User: The target is SH3 domain-binding glutamic acid-rich-like protein from Serpentes, possibly a single domain of it.
Target sequence: MVIKVFVATSSGSTAIKKKQQEVVGFLEANKIDFKEMDIACDEDNRKWMRENVPGEKKPQNGIPLPPQIFNEEQYCGDFDSFFCAKEENYIYSFLGLAPPPGSMV
Starting antibody Fv, VH and VL, each numbered sequentially from its first residue: VH: QVQLQQSGPELVRPGVSVKISCKGSGYKFKLYLMHWVKQSHAESLEWIGVIYTNSGKTNYNQKFKDKATMTVDISSSTAYLELARLTSEDSAIYYCARQITPTSPFDYWGQGTLVTVSS VL: DIVMTQTPKFLLVSAGDKVTITCKASQSIRRRLTWYQQKPGQSPKLLIYYASKRHTGVPDRFTGSGYGTDFTFTISTVQAEDLAVYFCQQLAAEPLTFGGGTKVEIK

Here is the predicted structure of the unmutated complex.
Amino acid sequence: MVIKVFVATSSGSTAIKKKQQEVVGFLEANKIDFKEMDIACDEDNRKWMRENVPGEKKPQNGIPLPPQIFNEEQYCGDFDSFFCAKEENYIYSFLGLAPPPGSMV
Amino acid sequence: QVQLQQSGPELVRPGVSVKISCKGSGYKFKLYLMHWVKQSHAESLEWIGVIYTNSGKTNYNQKFKDKATMTVDISSSTAYLELARLTSEDSAIYYCARQITPTSPFDYWGQGTLVTVSS
Amino acid sequence: DIVMTQTPKFLLVSAGDKVTITCKASQSIRRRLTWYQQKPGQSPKLLIYYASKRHTGVPDRFTGSGYGTDFTFTISTVQAEDLAVYFCQQLAAEPLTFGGGTKVEIK
């Protein structure tokens, strides 16, 4: 299973850049296999992301902001969901992954 | 406007199989997960399993692994639960329930399908 | 499996009373706890998720709290239409498991 993180590699927003780096940095530090999906310059990735975030998870204007996290085609969440899962120690469940050996969730 | 419409009640003899349907409408069916839950009596709910509608991937409660088979038909926006080799212990109301993400609650439930196994 | 022990099993109350229902998990589920309401002849309805967040459209009289293993669900001023069985459910580990339910009856 491959985690996909949709990011805007050329975002002008410092807040978005920091959120993206926090997600990617966490995945790297924990040796979780993932692929970055750029939405700034790749129209197909941008369209796919917008079509595959569930309606209840979209903002009122319908345009979800990066980062957006998927396991293959299954939506996991945005930065706020990721942060909650990390702080509450259920990040592997959030990513739809089996916990590492010796982890209880 | 989200609705999960289940098939009607089943009265069956022991030893046969039954297939229950759950049609989702008012949302993009393939983006959401579907769960099945058994209610044997008013205060007994048991999780049967989950199916990932986009892939057909399933995770079963081990208790139901040899009893239940979950499938989906994306083109008709319908999830199915098949129960094999029915006994009186399988008599229950069976619900489908929708989940937005693997960590989300069940936000919509079908109306339930009563299965009665008579001898 | 994570066992969810729900108490009390039964409550007979008057309209306006405070209802308190407890769920205890056999191991920590942190905040991964959901509360459902099942009125007679109906399917379950989501009330509270993530231990304390109200689902859209759920009245303020319904609240949840807790962390870890001990969780509380409260109806601050019970109304006649609150006659139901209430269930907790843990979503921390598969198999997902439910509490045994609490039947609330109104005098």
Structures and outcomes here are all computed, not measured: each edit's effect on binding is judged from a predicted complex and how its interface scores. Each round edits the reference, meaning the best design so far. The first puts leucine in place of VH Thr103, in CDR-H3, and leucine in place of VL Arg32, in CDR-L1. How does the pair fare?

Advisor: The modelled interface deteriorates badly with these two leucines, so the starting design remains the reference. There, VH Thr103 packs against target Tyr90, Ser93 and Phe94, while VL Arg32 lies against the same Tyr90. The edited complex is not predicted confidently enough to read new contacts. Leucine is bulkier than threonine and lacks arginine's charge, so either swap could plausibly disturb this patch, and the round cannot separate them.

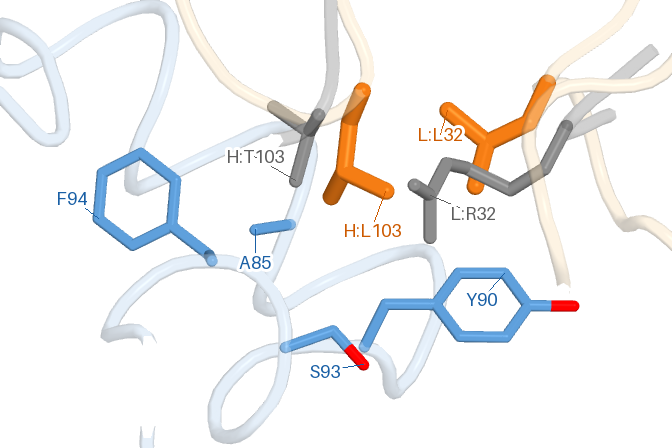
VH Thr103 to leucine and VL Arg32 to leucine near target Tyr90, Ser93 and Phe94, with old side chains in gray, new ones in orange and target residues in blue. Only one of the repeated predictions is pictured each time, with dashes for its possible hydrogen bonds; some don't hold up in repeat predictions, and the text doesn't count them.

User: Next come three VH edits: tyrosine in place of Leu31 and histidine in place of Tyr32, both in CDR-H1, and serine in place of Lys57 in CDR-H2. What do they do?

Advisor: Together they are predicted to be strongly harmful, and the reference stays as it was. In it, VH Leu31 packs on target Asn52. VH Tyr32 does more: it packs on Pro54 and Glu56, and its side chain hydrogen-bonds to Glu56 and to the backbone of Gly55. VH Lys57 only grazes target Met1. The variant's own contacts cannot be read reliably. Losing tyrosine's mix of aromatic ring and hydroxyl is a reasonable suspect, though three edits share the blame.

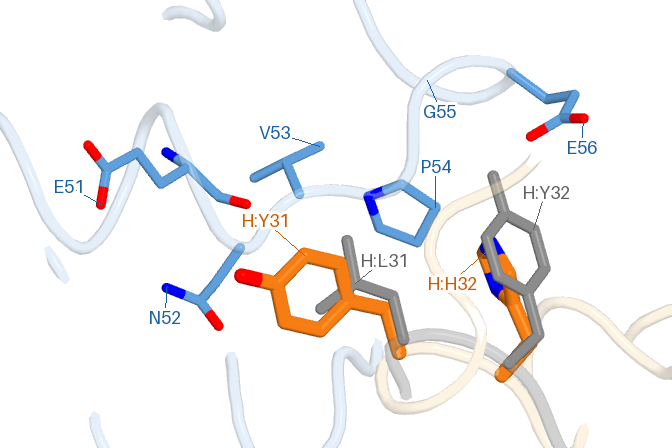
VH Leu31 to tyrosine and Tyr32 to histidine, laid onto the earlier design's pose, near target Asn52, Pro54, Gly55 and Glu56.

User: A single edit now: lysine in place of VH Ile100, in CDR-H3. Does a long charged side chain serve here?

Advisor: It ranks worse, a plain loss rather than a collapse, and isoleucine stays. VH Ile100 packs on target Pro54, Glu56 and Lys57; the lysine keeps only Pro54. VH Leu31 picks up Pro54 and VL Arg31 packs on Glu88, but VH Tyr32 loses its packing on Glu56 and VH Leu33 its packing on Gln74. The likely reason is that a charged side chain is a poor substitute for an apolar one in a spot held by packing.

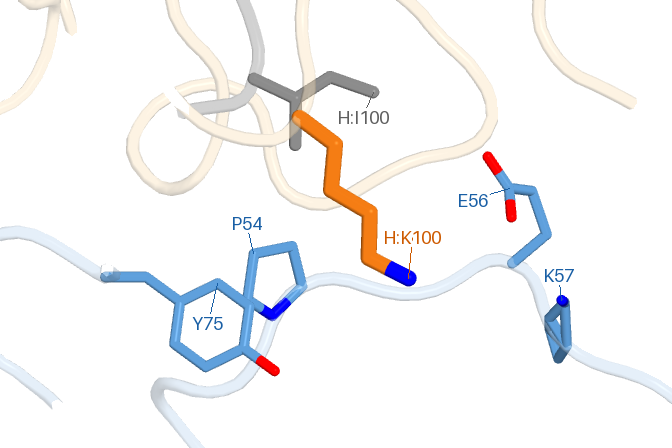
VH Ile100 to lysine, with target Pro54, Glu56, Lys57 and Tyr75.

User: What about CDR-H2, with histidine in place of VH Asn54 and valine in place of VH Lys57?

Advisor: The pair ranks far worse, and neither edit is kept. That is hard to explain from contacts: in the reference, VH Asn54 only skims target Glu73 and Gln74, and VH Lys57 has a similarly slight touch on Met1. The new complex is too uncertain to show what replaces them. The prediction is clear about the pair and silent about which member matters.

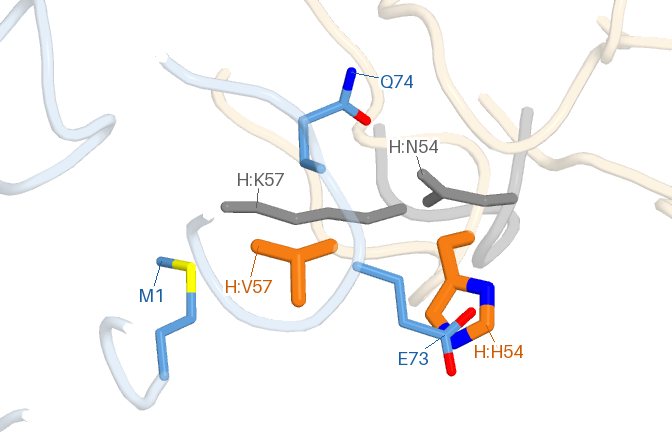
VH Asn54 to histidine and Lys57 to valine, near target Met1, Glu73 and Gln74.

User: The next round spans both chains: valine in place of VH Leu33 in CDR-H1, with histidine in place of VL Arg30 and glycine in place of VL Arg31, both in CDR-L1.

Advisor: The modelled interface deteriorates severely, so all three residues revert. VH Leu33 packs on target Gln74. VL Arg30 packs on Glu88 and Asn89 and hydrogen-bonds to the backbone of Glu88, while VL Arg31 forms a salt bridge with Glu88. No trustworthy contacts emerge for the variant. Glycine has no side chain to offer an acidic residue, which probably hurts, but the share of each edit is unknown.

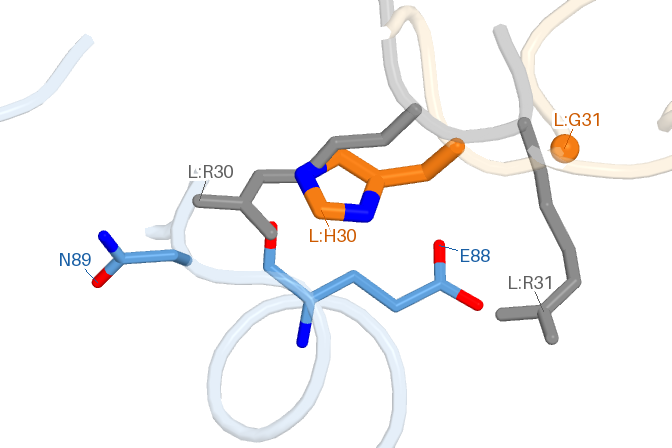
VL Arg30 to histidine and Arg31 to glycine, beside target Glu88 and Asn89.

User: Back to one edit: asparagine in place of VH Leu31, in CDR-H1.

Advisor: This single swap is predicted to be highly deleterious, and the reference keeps its leucine. VH Leu31 packs on target Asn52, and what asparagine does instead cannot be read with confidence. With nothing else changed, the loss belongs to this position. Asparagine is polar where leucine is greasy, so the apolar surface is probably what goes missing.

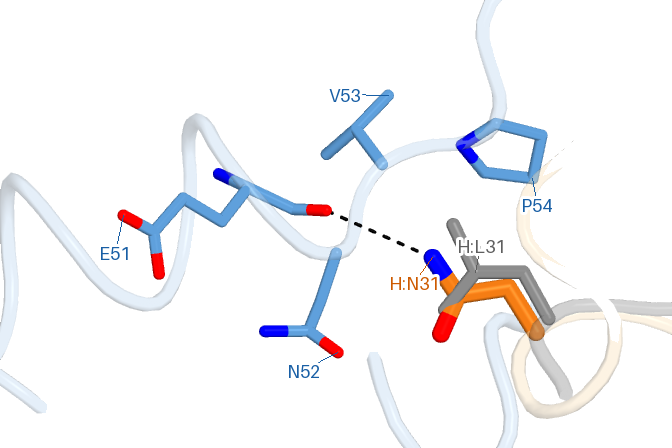
VH Leu31 to asparagine, near target Glu51, Asn52, Val53 and Pro54.

User: And asparagine in place of VH Leu33 in CDR-H1, together with glutamine in place of VL Tyr50 in CDR-L2?

Advisor: The pair ranks worse, by a plain margin, so the reference is unchanged. VH Leu33's packing on target Gln74 shrinks to a light touch with asparagine. VL Tyr50 both packs on target Tyr90 and hydrogen-bonds to it; glutamine keeps the hydrogen bond but not the packing. VH Thr101 gains contact with Cys76, whereas VH Tyr52 lets go of Gln74. Both new side chains are less suited to packing, a likely common cause, though their effects remain entangled.

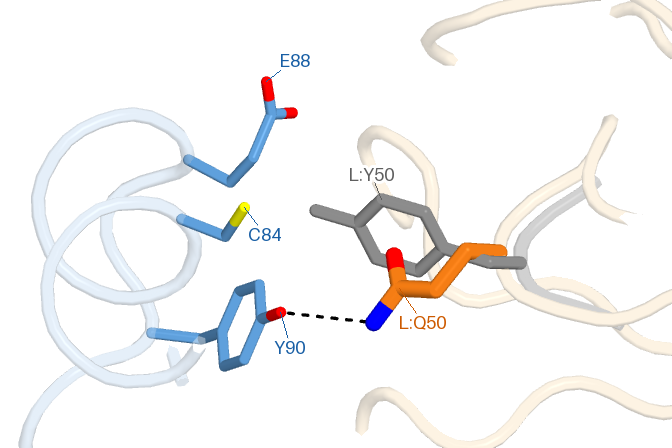
VL Tyr50 to glutamine, near target Cys84, Glu88 and Tyr90.

User: VH Leu33 comes up again, this time with isoleucine in its place and no other edit.

Advisor: The modelled interface improves, and VH Ile33 joins the reference. Isoleucine packs on target Gln74 just as leucine does, and the only listed change elsewhere is a loss: VL Arg30 no longer packs on Asn89. The contacts therefore don't explain the gain. What they do show is that one branched apolar side chain can stand in for another here.

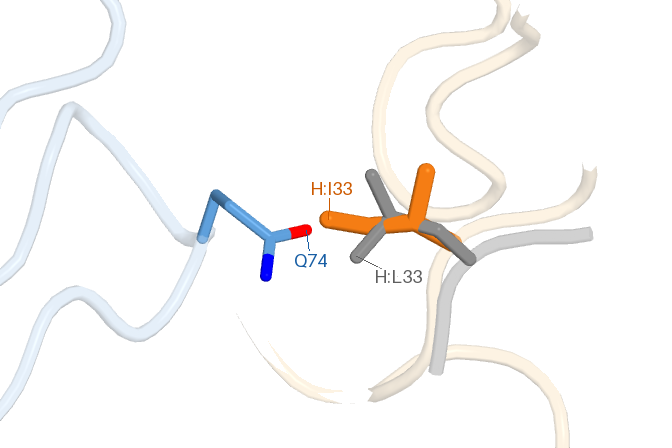
VH Leu33 to isoleucine, against target Gln74.

User: On that reference, two edits in CDR-H3: tyrosine in place of VH Pro102 and threonine in place of VH Ser104.

Advisor: This round ranks better, and both edits are carried forward. VH Pro102 packs on target Gln74 and Gly96; tyrosine holds those two and adds Asn71, Cys76 and Leu95. Position 104 makes only slight contact with target Lys57, before and after. VH Tyr52 gives up its packing on Gln74. Tyrosine's larger, aromatic side chain probably accounts for the broader contact, but the pair shares the credit.

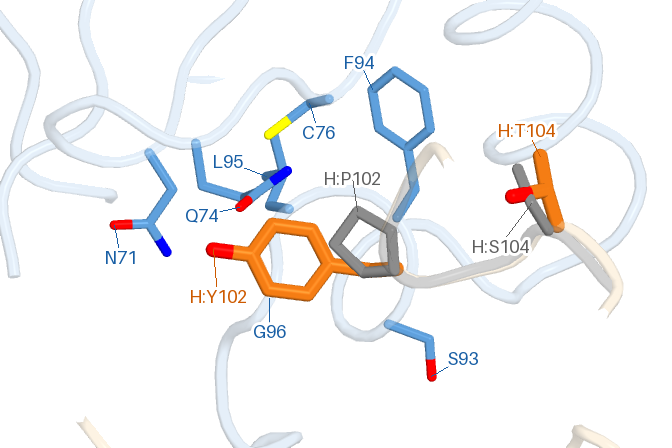
VH Pro102 to tyrosine and Ser104 to threonine, near target Asn71, Gln74, Cys76, Leu95 and Gly96.

User: Three edits follow: proline in place of VH Thr53 in CDR-H2, and in CDR-L1 lysine in place of VL Arg31 and leucine in place of VL Arg32.

Advisor: The trio is predicted to be beneficial, and all three enter the reference. VH position 53 has no steady target contact either way. VL Arg31's salt bridge with target Glu88 gives way to lysine packing on Glu88 and Tyr90. VL Arg32 packs on Tyr90 and hydrogen-bonds to Ser93; leucine keeps just the packing.

Elsewhere, VH Tyr52 regains Gln74, VL Arg30 reaches Val105, and VL Tyr67, a framework residue, hydrogen-bonds to the backbone of Glu88. VL Tyr50 loses its packing on Cys84 and Tyr90. Lysine keeps a positive charge beside an acidic residue, which may be why that swap is tolerated, but no single edit can claim the gain.

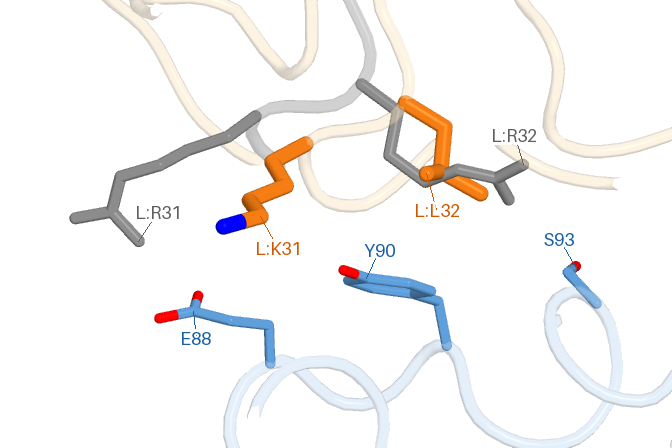
VL Arg31 to lysine and Arg32 to leucine, near target Glu88, Tyr90 and Ser93.

User: Would a larger aromatic suit CDR-H1? This round has tryptophan in place of VH Tyr32, along with valine in place of VH Thr101 in CDR-H3.

Advisor: The modelled interface deteriorates sharply, and neither edit is adopted. VH Tyr32 still packs on target Pro54 and Glu56 in the reference, with side-chain hydrogen bonds to Glu56 and the backbone of Gly55. VH Thr101 packs on Tyr75. The variant's contacts are too uncertain to describe. Tryptophan is aromatic but has no hydroxyl, which may matter here; valine could equally contribute.

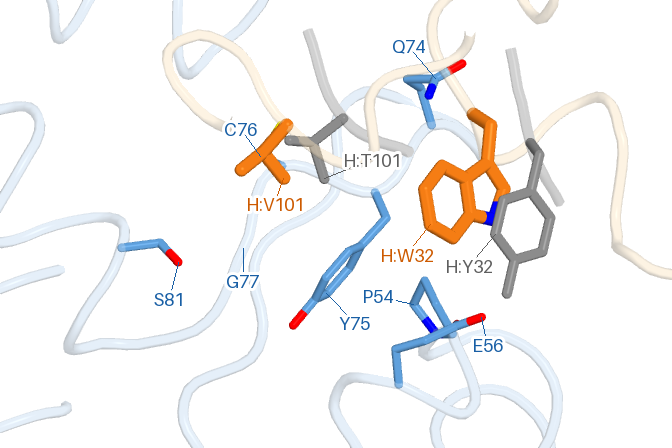
VH Tyr32 to tryptophan and Thr101 to valine, near target Pro54, Glu56 and Tyr75.

User: Now asparagine in place of VH Leu31 and leucine in place of VH Tyr32, both in CDR-H1, plus glycine in place of VL Ala92 in CDR-L3.

Advisor: These three together rank far worse, and the reference holds. This time the contacts can be read. VH Asn31 gains hydrogen bonds to target Asn52 and to the backbone of Glu73, plus a backbone-to-backbone one with Tyr75. VH Leu32, however, merely brushes Pro54 and Tyr75, so tyrosine's packing and hydrogen bonds are gone. In VL, Ala92's packing on Val105 and its backbone hydrogen bond to Ser93 disappear, with glycine only lightly touching Tyr90; VL Arg30 also leaves Val105. The new polar contacts evidently don't make up for the losses, whose individual weights stay unresolved.

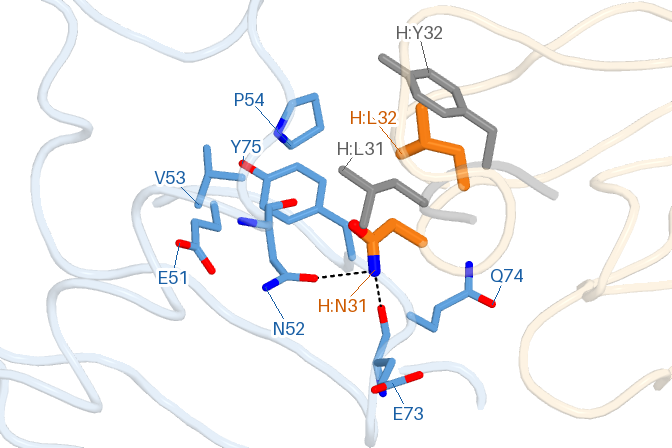
VH Leu31 to asparagine and Tyr32 to leucine, near target Asn52, Pro54, Glu73 and Tyr75.

User: What if the VH Tyr102 now in CDR-H3 becomes leucine, with isoleucine in place of VL Leu32 in CDR-L1 and leucine in place of VL Tyr50 in CDR-L2?

Advisor: The combination is predicted to be severely harmful, so none of it is kept. VH Tyr102 packs on target Asn71, Gln74, Cys76, Leu95 and Gly96; leucine has only faint contact with Ser93 and Gly96. VL Ile32 still packs on Tyr90, and VL Leu50 packs there better than tyrosine does in this reference.

VL Arg30 gains a hydrogen bond to Ser93, but VH Asn54 loses its contacts with Glu73 and Gln74, and VL Ala92 its backbone hydrogen bond to Ser93. The biggest visible loss is at VH position 102, where leucine has no aromatic ring to spread over the target, though the round doesn't isolate it.

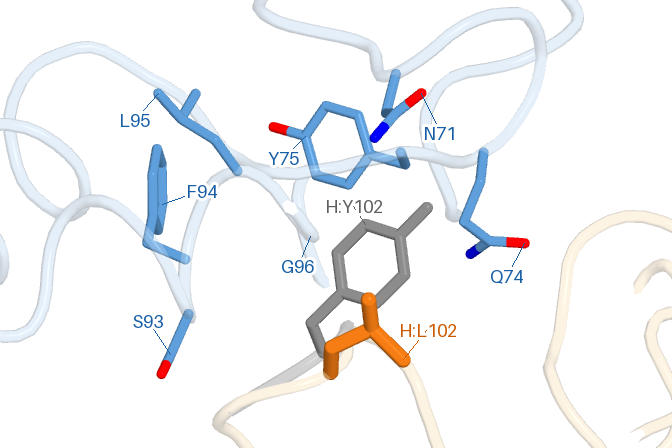
VH Tyr102 to leucine, near target Asn71, Gln74, Leu95 and Gly96.

User: The next three are serine in place of VH Thr101 in CDR-H3, and glycine in place of VL Lys31 and phenylalanine in place of VL Leu32, both in CDR-L1.

Advisor: The round ranks far worse, leaving the reference intact. VH Ser101 looks sound on its own: it keeps target Tyr75, adds Cys76 and hydrogen-bonds to that residue's backbone. VL Phe32 still packs on Tyr90. VL Gly31, by contrast, has no steady contact where lysine packs on Glu88 and Tyr90.

VL Tyr50 moves onto those two residues, while VH Asn54 loses Glu73, VH Ile100 loses Lys57 and VL Arg30 loses Asn89. Removing the positive side chain facing Glu88 is the likeliest culprit, but it's not proven by a three-way change.

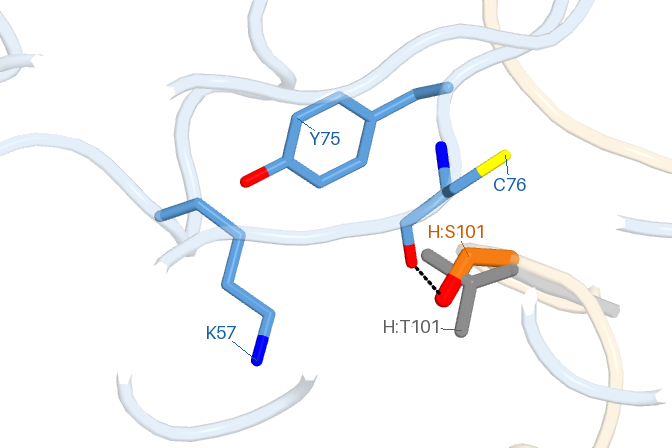
VH Thr101 to serine, near target Lys57, Tyr75 and Cys76.

User: A single CDR-H2 edit: lysine in place of VH Asn54.

Advisor: It is predicted to be neutral, ranking about level with the reference, which keeps asparagine. VH Asn54 packs on target Glu73 and hydrogen-bonds to Gln74. Lysine stays packed on Glu73 and hydrogen-bonds to Asn52 instead. One polar contact is traded for another, which fits the flat result.

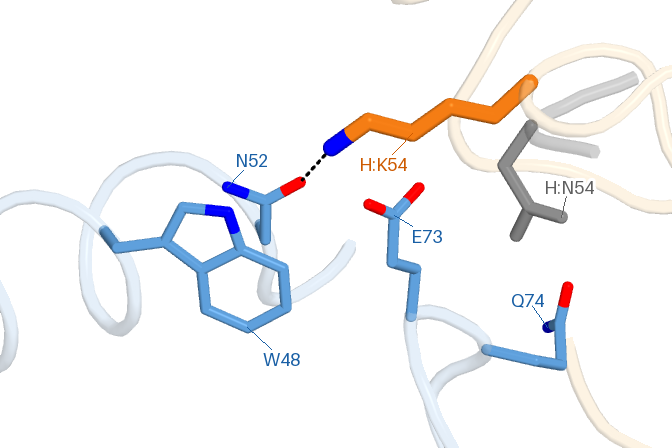
VH Asn54 to lysine, near target Asn52, Glu73 and Gln74.

User: And leucine in place of VL Ala92, alone, in CDR-L3?

Advisor: This edit looks harmless but no better, so alanine stays in the reference. Both residues pack on target Val105 and make a backbone hydrogen bond to Ser93. With leucine, VH Leu31 gains a backbone hydrogen bond to Gln74, VH Tyr102 packs on Phe94 and VL Tyr67 hydrogen-bonds to Glu88. Why these extras bring no predicted gain is not evident from the contacts.

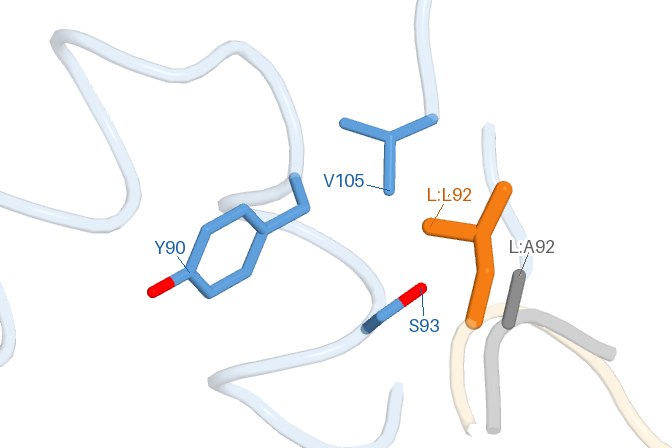
VL Ala92 to leucine, near target Tyr90, Ser93 and Val105.

User: Which design comes out best overall, and what does it carry?

Advisor: The best is the reference from the round that brought in VH Pro53. It differs from the start by VH Ile33, Pro53, Tyr102 and Thr104, and by VL Lys31 and Leu32. It ranks far better than the starting design, with a confidently predicted interface.
Final design, VH and VL: VH: QVQLQQSGPELVRPGVSVKISCKGSGYKFKLYIMHWVKQSHAESLEWIGVIYPNSGKTNYNQKFKDKATMTVDISSSTAYLELARLTSEDSAIYYCARQITYTTPFDYWGQGTLVTVSS VL: DIVMTQTPKFLLVSAGDKVTITCKASQSIRKLLTWYQQKPGQSPKLLIYYASKRHTGVPDRFTGSGYGTDFTFTISTVQAEDLAVYFCQQLAAEPLTFGGGTKVEIK

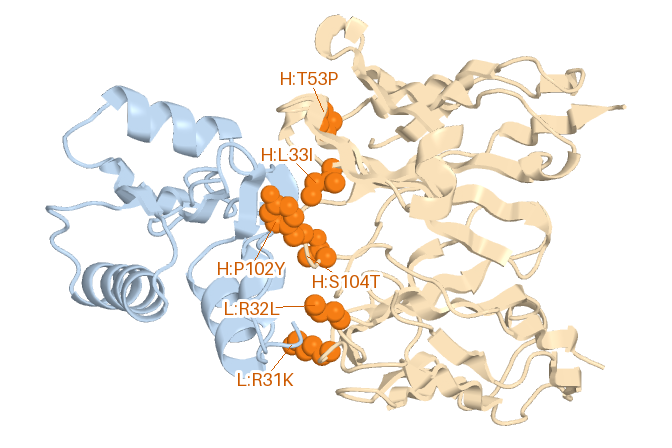
The whole final complex, with the target in pale blue, the binder in pale orange and the side chains that differ from the start as orange spheres.

User: So what does this target want from a binder?

Advisor: The predictions favor an apolar and aromatic VH surface, flanked by positive charge. At VH 31 they favor leucine: asparagine alone is strongly harmful there. VH 32 favors tyrosine, since histidine, tryptophan and leucine all appear in much worse rounds, though always alongside other edits. VH 33 suits a branched apolar residue, isoleucine best so far, and VH 100 prefers isoleucine to lysine. At VH 102, tyrosine covers the most target surface, and the round replacing it with leucine falls badly.

Charge matters around target Glu56 and Glu88. VH Arg98, never varied, forms a salt bridge with Glu56. In VL, arginine or lysine at position 31 suits Glu88, while both rounds with glycine there do far worse. VL Arg30 also contacts this edge, and leucine is acceptable at VL 32, packing on Tyr90.

Some positions look forgiving: VH 54 accepts lysine and VL 92 accepts leucine, each with little predicted change. VH Thr101, Thr103 and Lys57 are edited only within losing groups, so leaving them alone is cautious rather than proven. The things to avoid are polar or charged replacements at the apolar VH positions, loss of the tyrosines at VH 32 and 102, and loss of positive charge opposite Glu88.